The target is the FKBP-type PPIase domain of FK506-binding protein 3 from Dictyostelium discoideum.

Target sequence: GDYISLKYVGKFEDGTVFDSSEIHGGFSFNFTIGERKVIPGLEIGTINICEGEKRSIKIPYQLAYGENGIENAIPPRTDIYFDLEVVSIE

Starting nanobody, numbered sequentially along its chain: QVQLVESGGGLVQAGGSLRLSCAASGSTSGLHNKGWYRQAPGKQRELVAAINTEGKTRYGDFVKGRFTISRGNAKNTVYLQMNSLSVEDTAVYYCAASIYIRLFLGRTYWGQGTQVTVSS

Here is the predicted structure of the unmutated complex.
């Protein structure tokens, strides 16, 4: 799979930001498609994404953090949204 | 848990210099990005400088070459050298460190902040 470098803003439906590249010093996040280092919804949501592309995606909870969520971070059964900007693809 | 302790803040005349230090302790093995943010009264917190595990750095646009972020030998300490300070640099400076805990979910830890006051 492709090695993707991207910047992101992760939001709930009401627009509340739960995570973003900016609070991590503005550095991009890197992953290889297929390595299962990210939620399935992100791998699916980045299909055919191009260098320099900005894409907004909605990830249903079944493809995100599921029935249980993540304690003190993502509530149970919660859809999430990402605004993505692709820095590079190798 | 991670604890971040800042030191080195204080009062300095315009044109002067300060060196801030931040020591991380606790469960530090997963920390990837360390940096400094600042917040002046009535303003939102903004990035000053950050350094990643590869040694790459980023700076806020207002820095204009005046500040330098660096890591200590053990990589649990980060420094901010601030030169050519002006009154606009007056703010509380916060050390921050981040980790990815699970399947792309990030967490950021924050220090208590250290006051930097620049007098004209």
């Amino acid at each position: 799979g492709d090695y993707i470098s991207l910047k992101y803003v992760g939001k709930f439906e009401d627009g509340t930001v739960f995570d973003s590249s900016e609070i991590h010093g503005g550095f991009s996040f890197n992953f290889t498609i297929g390595e299962r280092k990210v939620i399935p919804g992100l791998e699916i949501g980045t299909i055919n994404i191009c260098e320099g592309e900005k894409r907004s995606i909605k990830i249903p909870y079944q493809l995100a953090y599921g029935e249980n969520g993540i304690e003190n971070a993502i509530p149970p059964r919660t859809d999430i949204y990402f605004d993505l900007e692709v820095v590079s693809i190798e | 848990q991670v604890q971040l302790v800042e030191s080195g803040g204080g009062l300095v005349q315009a044109g002067g210099s300060l060196r801030l230090s931040c020591a991380a302790s606790g469960s530090t093995s997963g920390l990837h990005n360390k940096g400094w943010y600042r917040q002046a009264p009535g303003k939102q917190r903004e990035l000053v400088a950050a350094i990643n595990t590869e040694g790459k750095t980023r700076y806020g646009d207002f820095v204009k070459g005046r500040f330098t972020i660096s890591r200590g030998n053990a990589k649990n300490t980060v420094y901010l050298q601030m030169n050519s300070l002006s009154v606009e640099d007056t703010a509380v400076y916060y050390c921050a460190a981040s980790i990815y805990i699970r399947l792309f979910l990030g967490r950021t830890y924050w220090g208590q902040g250290t006051q930097v006051t620049v007098s004209s």

All structures and binding outcomes here are computed predictions, and none comes from an experiment.

## Trial 1: R58V

The binder's Arg58, in CDR2, hydrogen-bonds to the backbone of target Gly25 and lies against Gly26 and Phe27, near the like-charged Lys7. Would R58V cost the binder its grip?

No, its predicted grip stays about the same, so the starting design remains the running best. Valine touches only target Phe27. Relief from charge repulsion may offset the lost hydrogen bond.

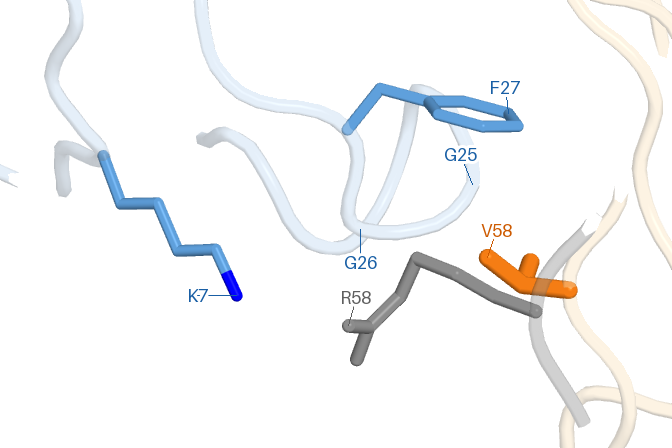
R58V with the old side chain in gray, the new one in orange, and target Lys7, Gly25, Gly26 and Phe27 in blue. The close-ups each come from a single predicted structure, whose polar contacts are dashed; the discussion ignores those that don't recur across predictions.

## Trial 2: Y100W

In the binder's CDR3, Tyr100 hydrogen-bonds to target Tyr8 and rests against Phe29. With Y100W, would binding get stronger?

No, predicted binding hardly changes, and the replacement is dropped. Tryptophan touches both target rings without the hydrogen bond, suggesting that this bond is dispensable.

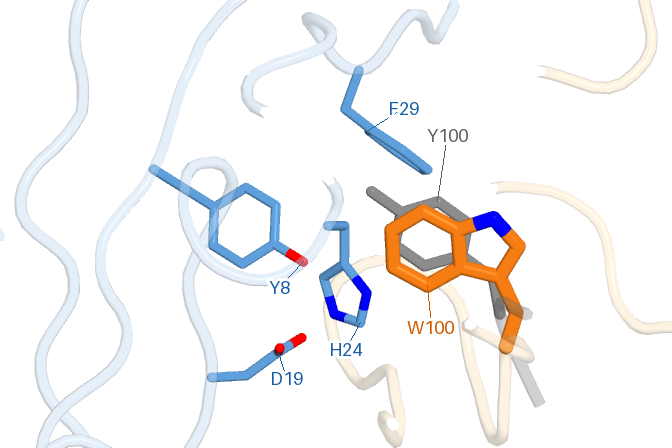
Y100W beside target Tyr8, Asp19, His24 and Phe29.

## Trial 3: G106Y

The binder's Gly106, in CDR3, makes a backbone hydrogen bond to target Asp19. If the budget covers only variants that improve binding, does G106Y qualify?

It doesn't; computed binding is essentially flat. Tyrosine keeps the bond and reaches target His24 and Phe29, but binder Tyr100 and Thr108 lose hydrogen bonds, which may cancel the benefit.

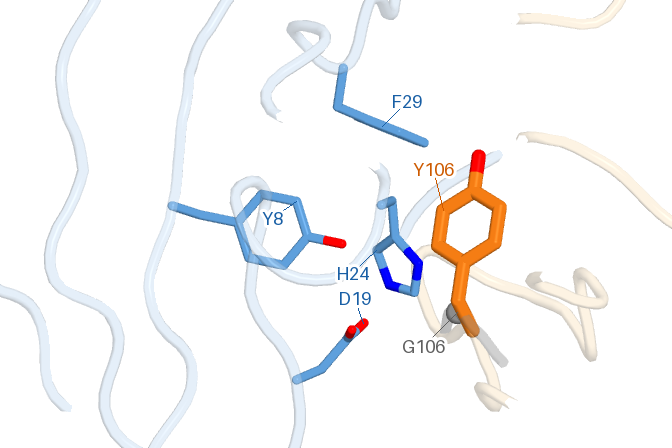
G106Y among target Tyr8, Asp19, His24 and Phe29.

## Trial 4: N52I/L105N

Binder Asn52, in CDR2, touches target Phe27, while binder Leu105, in CDR3, nestles among target Phe18, Tyr65, Ile70 and Ile74. Would N52I/L105N loosen the grip?

Yes, the predicted grip is far looser, and the binder cannot be placed reliably. A polar amide probably suits leucine's oily patch poorly, though the effects of the two replacements cannot be separated.

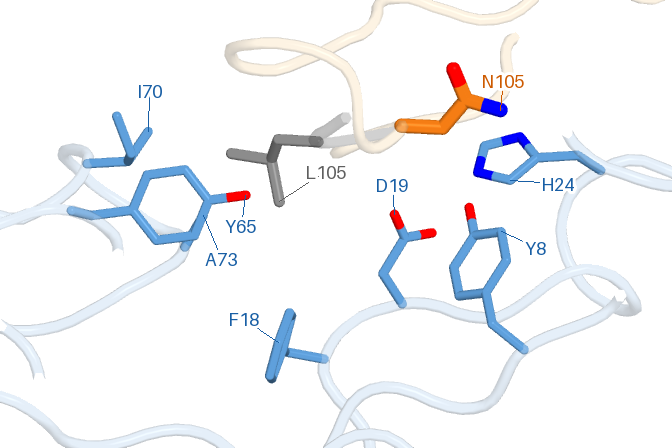
L105N with target residues including Phe18, Tyr65 and Ile70.

## Trial 5: G106K

Binder Gly106 holds target Asp19 through its backbone alone. If the binder carried G106K, would binding strengthen?

No, it is predicted to weaken greatly. No dependable model of the complex emerges, so contacts cannot explain why lysine fares so much worse than tyrosine.

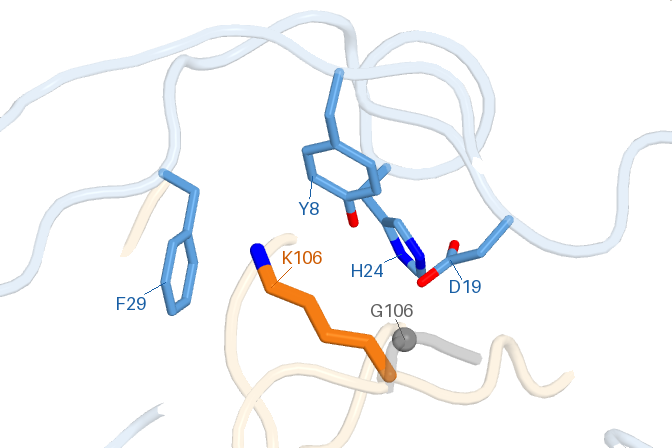
G106K near target Tyr8, Asp19, His24 and Phe29.

## Trial 6: L105D

Binder Leu105 fills the patch formed by target Phe18, Tyr65, Ile70 and Ile74. Does L105D earn a place on a shortlist of stronger binders?

It doesn't; predicted binding falls steeply, and the binder's position becomes uncertain. The likely cause is the cost of stripping water from a carboxylate to bury it among largely nonpolar side chains.

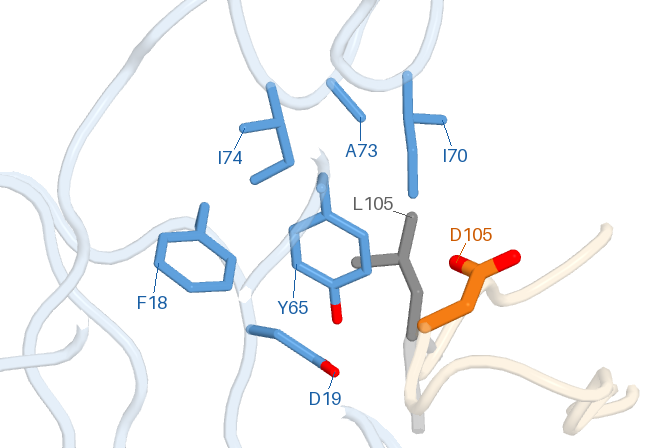
L105D with target Phe18, Asp19, Tyr65, Ile70, Ala73 and Ile74.

## Trial 7: A50L/F104N

Binder Ala50, in CDR2, touches target Gly25 and Phe27. Binder Phe104, in CDR3, occupies a pocket of target Leu6, Tyr8, Phe29, Val38, Leu42 and Phe82. Would the A50L/F104N variant lose grip?

Yes, its modelled grip loosens, with no trustworthy bound arrangement. Taking the ring out of a hydrophobic pocket is a plausible cause, but crowding by binder Leu50 could contribute.

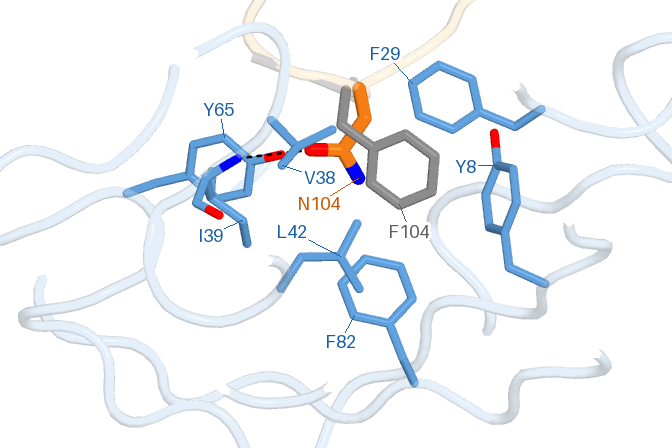
F104N with target residues including Tyr8, Phe29, Val38, Leu42 and Phe82.

## Trial 8: T108R

Binder Thr108, in CDR3, hydrogen-bonds to the backbone of target Ile23. Would T108R make binding stronger?

Yes, predicted binding strengthens, and this variant becomes the running best. Arginine lies along target Ile23 and forms a salt bridge with Glu22. Its reach and charge seem to outweigh contacts lost by binder Tyr37, Leu47 and Tyr100.

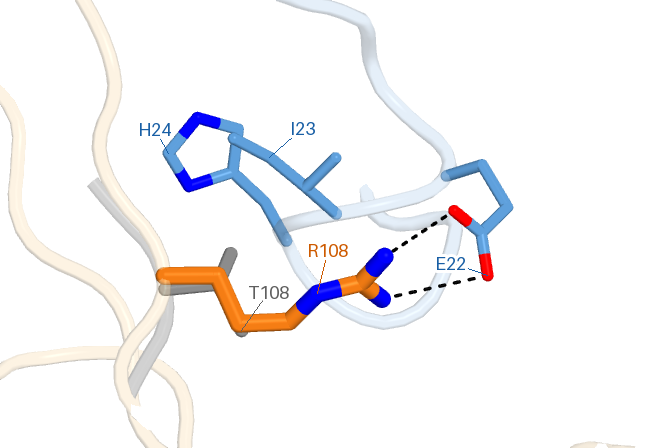
T108R beside target Glu22, Ile23 and His24.

## Trial 9: L103F/G106L

Binder Leu103, in CDR3, touches target Lys37, Val38 and Ile39 and makes a backbone hydrogen bond to Tyr65; binder Gly106 bonds to target Asp19. Is L103F/G106L worth making if only improvements count?

It isn't; computed binding goes down. Both backbone bonds survive, and the new leucine meets target His24 and Phe29. However, phenylalanine misses target Lys37, and binder Arg108 loses its salt bridge. Either replacement could be responsible.

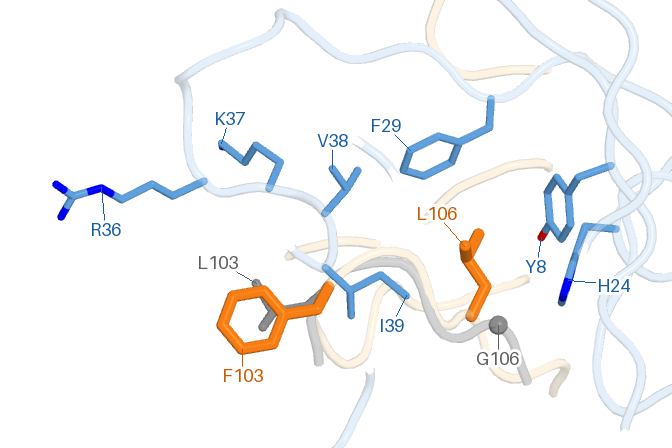
L103F/G106L with target residues including His24, Phe29, Lys37, Val38 and Ile39.

## Trial 10: G106L

Would G106L alone, at the binder glycine that bonds to target Asp19, loosen the grip?

Yes, the predicted grip loosens. Leucine again reaches target His24 and Phe29, but binder Asn33, Tyr37 and Ala50 lose contacts with the target's Glu22 to Gly25 stretch. Making room for leucine may unsettle that region in this design.

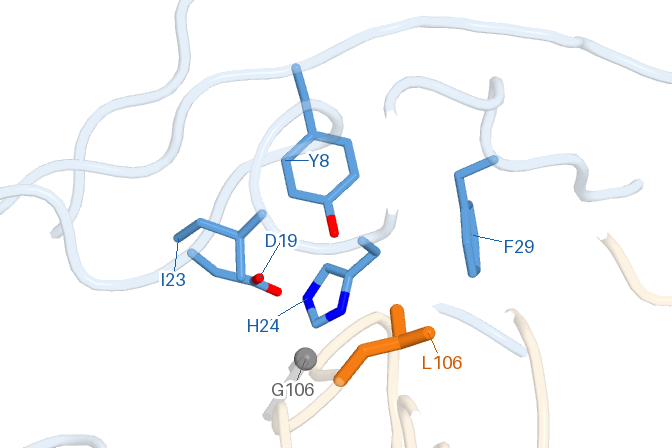
G106L among target Tyr8, Asp19, Ile23, His24 and Phe29.

## Trial 11: Y100E

In the running best, binder Tyr100 leans on target His24 and Phe29. If the binder carried Y100E, would it bind more strongly?

Yes, modelled binding improves, and Y100E joins T108R in the running best. Glutamate has no lasting contact with the target, so the benefit may be indirect. The backbone of binder Phe104 gains a hydrogen bond to target Tyr65, and binder Arg108 gains one to the backbone of target Ile23.

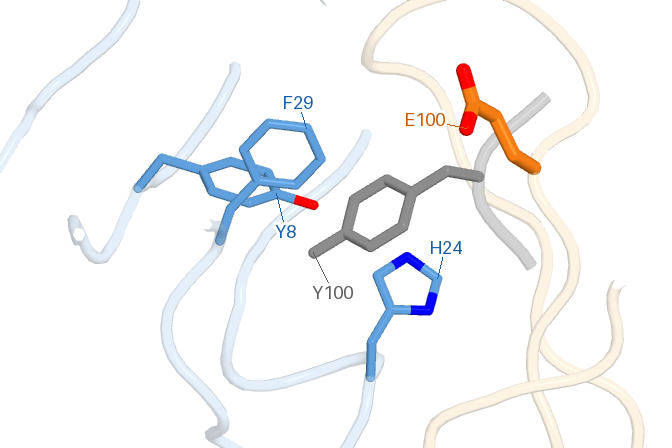
Y100E near target Tyr8, His24 and Phe29.

## Trial 12: N33S/R108I

Binder Asn33, in CDR1, bonds to the backbone of target His24 and touches Phe27. Binder Arg108 bonds to the backbone of target Ile23 and lies against Ile23 and His24. Does N33S/R108I qualify as an improvement?

It doesn't; predicted binding drops sharply. Serine preserves asparagine's contacts, whereas isoleucine only touches target Ile23, its side chain unable to hydrogen-bond. That points toward R108I without isolating it.

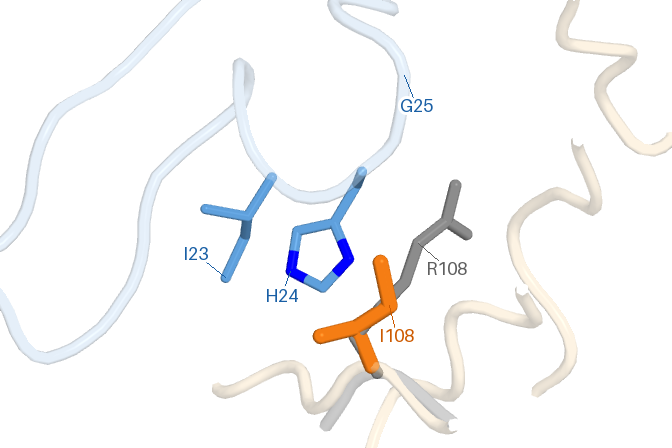
R108I beside target Ile23, His24 and Gly25.

## Trial 13: S98Y

Binder Ser98, in CDR3, sits against target His24 and hydrogen-bonds to it. Would an S98Y variant lose grip?

Yes, its computed grip slackens. Tyrosine keeps those contacts and adds a bond to target Asp19, but binder Phe104, Leu105 and Arg108 give up some interactions. The bulky ring may push the loop out of position.

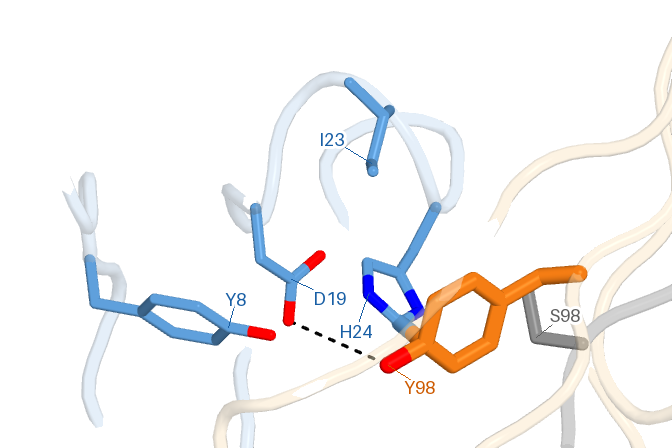
S98Y with target Tyr8, Asp19, Ile23 and His24.

## Trial 14: F104Y

Binder Phe104 sits among target Tyr8, Phe29, Val38, Leu42 and Phe82, its backbone bonded to Tyr65. Would F104Y strengthen binding?

No, binding is expected to be far weaker. Tyrosine loses contact with target Leu42 and Phe82, and the backbone bonds from binder positions 103 and 104 to target Tyr65 disappear. The hydrophobic pocket apparently accommodates the added hydroxyl poorly.

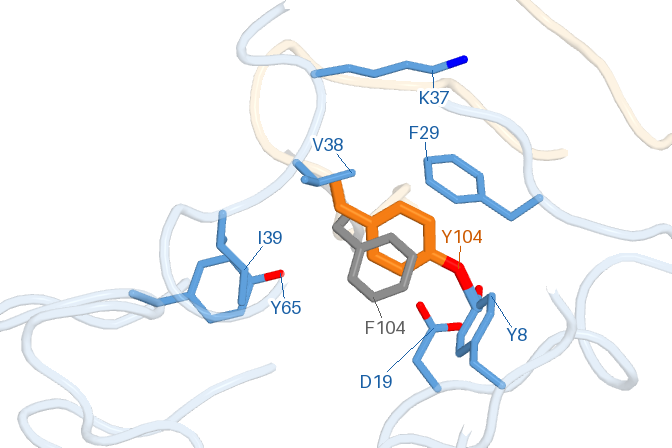
F104Y with target residues including Tyr8, Phe29, Val38 and Tyr65.

## Trial 15: K56D/G106L

Binder Lys56, in CDR2, only grazes target Phe27, and binder Gly106 still bonds to target Asp19. On a budget reserved for better binders, does K56D/G106L qualify?

It does; predicted binding goes up, and both replacements enter the running best. Aspartate remains at the fringe, while leucine keeps the backbone bond and touches target His24 and Phe29. Binder His32 gains a hydrogen bond to the backbone of target Ser28, and binder Glu54 bonds to target Tyr3 and Asn30. Since G106L alone fares worse in trial 10, the difference may come from K56D, the presence of Glu100 in the binder, or both.

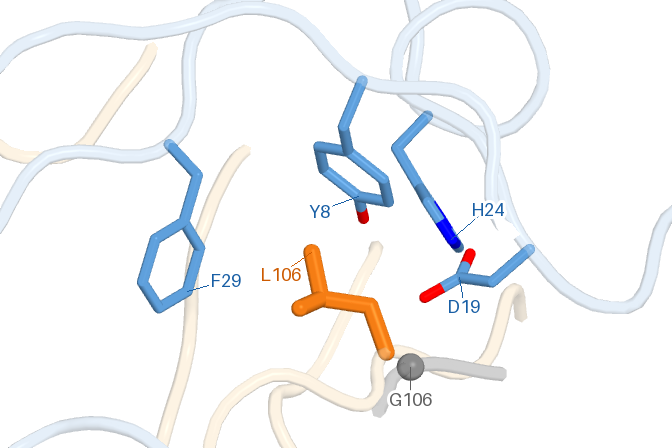
G106L beside target Tyr8, Asp19, His24 and Phe29.

## Trial 16: S98N

Binder Ser98 still touches and hydrogen-bonds to target His24. Would S98N weaken the binder's hold?

Yes, the predicted hold is much weaker. Asparagine makes the same contacts, so these do not explain the drop. Binder His32 and Glu54 lose bonds elsewhere, hinting that extra bulk again shifts the fit.

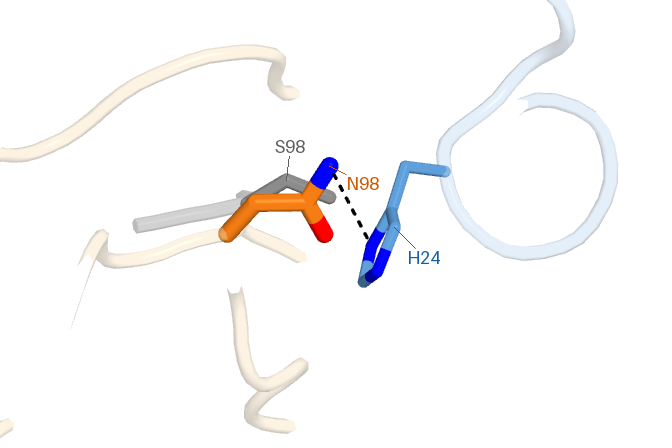
S98N beside target His24.

## Trial 17: F104V/L105I

Binder Phe104 fills its hydrophobic pocket, and binder Leu105 touches target Phe18, Asp19, Ile70 and Ile74. With F104V/L105I, would binding get stronger?

No, computed binding weakens greatly. Valine reaches only target Phe29 and Val38, while isoleucine touches target Phe18, Tyr65 and Ile70. An underfilled pocket is a likely cause, though the altered branching at binder position 105 may also matter.

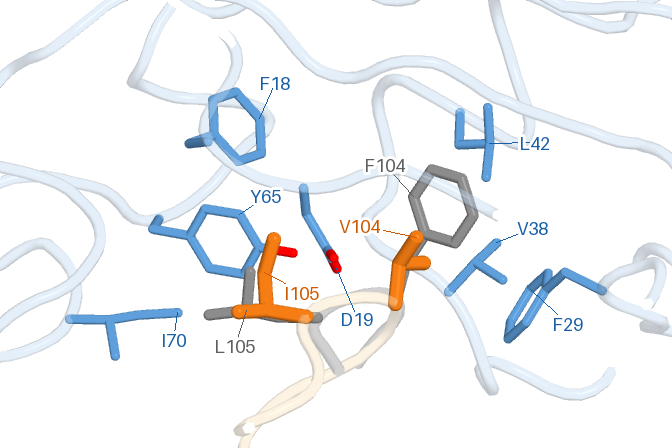
F104V/L105I with target residues including Phe18, Phe29, Val38, Tyr65 and Ile70.

## Trial 18: L106R

Binder Leu106 rests against target His24 and Phe29, with its backbone bonded to Asp19. If only gains in binding justify the expense, does L106R make the cut?

It does; predicted binding rises, and this variant becomes the running best. Arginine keeps the backbone bond, lies against target Tyr8 and His24, and hydrogen-bonds to Tyr8. Given lysine's poor showing in an earlier design, the guanidinium group's geometry or the accumulated replacements probably matter more than positive charge alone.

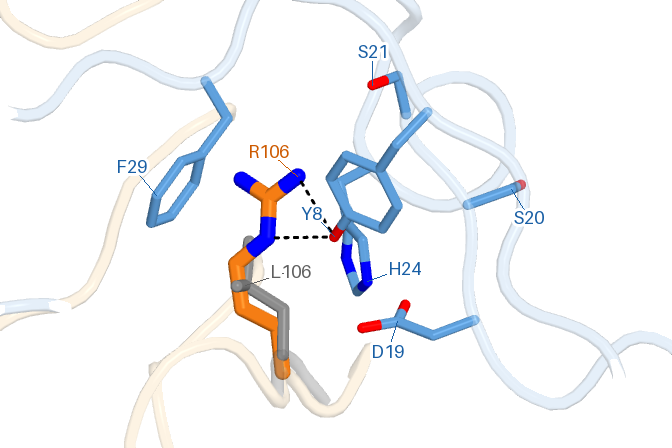
L106R with target residues including Tyr8, Asp19, His24 and Phe29.

## Trial 19: D56S/R102P

Binder Asp56 just brushes target Phe27, and binder Arg102, in CDR3, leans on target Ile70. Would the D56S/R102P variant lose grip?

Yes, its modelled grip is far looser. Serine stays peripheral, proline makes no persistent contact, and binder residues 103 to 105 each lose an interaction. Proline's constrained backbone may distort CDR3, although D56S could share the blame.

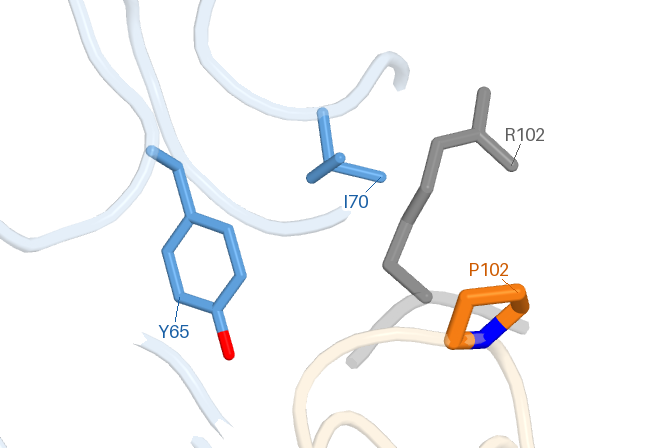
R102P near target Tyr65 and Ile70.

## Which design comes out best?

The variant from trial 18 ranks highest and is predicted to bind far better than the start, from which it differs by K56D/Y100E/G106R/T108R.

Its sequence: QVQLVESGGGLVQAGGSLRLSCAASGSTSGLHNKGWYRQAPGKQRELVAAINTEGDTRYGDFVKGRFTISRGNAKNTVYLQMNSLSVEDTAVYYCAASIEIRLFLRRRYWGQGTQVTVSS

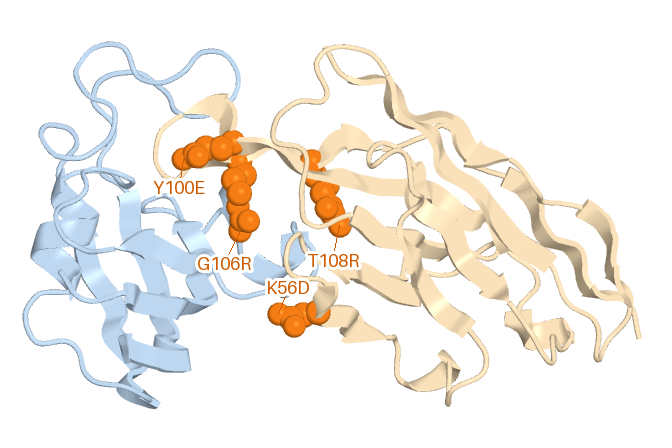
The final complex, with the target in pale blue, the binder in pale orange and the side chains that differ from the start as orange spheres.

## What does this target want from a binder?

The predictions favor a closely fitted hydrophobic core in CDR3. Binder Phe104 fills the pocket of target Tyr8, Phe29, Val38, Leu42 and Phe82, and binder Leu105 covers target Phe18, Tyr65, Ile70 and Ile74. Binder Leu103 lies against target Lys37 and Val38, and backbone hydrogen bonds tie the loop to target Tyr65 and Asp19.

Around that core, they favor a small serine at binder position 98, facing target His24, and long hydrogen-bonding arginines at 106 and 108, reaching target Tyr8 and Ile23. Glutamate is preferred to tyrosine at binder position 100, apparently indirectly, while aspartate at 56 is supported only as part of a pair. Binder Asn33, Ala50, Asn52 and Arg58 gather around target Phe27.

The predictions argue against adding a hydroxyl to binder Phe104, putting an acid at 105, enlarging Ser98, or treating lysine as a stand-in for arginine at 106. Paired replacements also caution, less directly, against a small side chain at 104, isoleucine at 108 and proline at 102.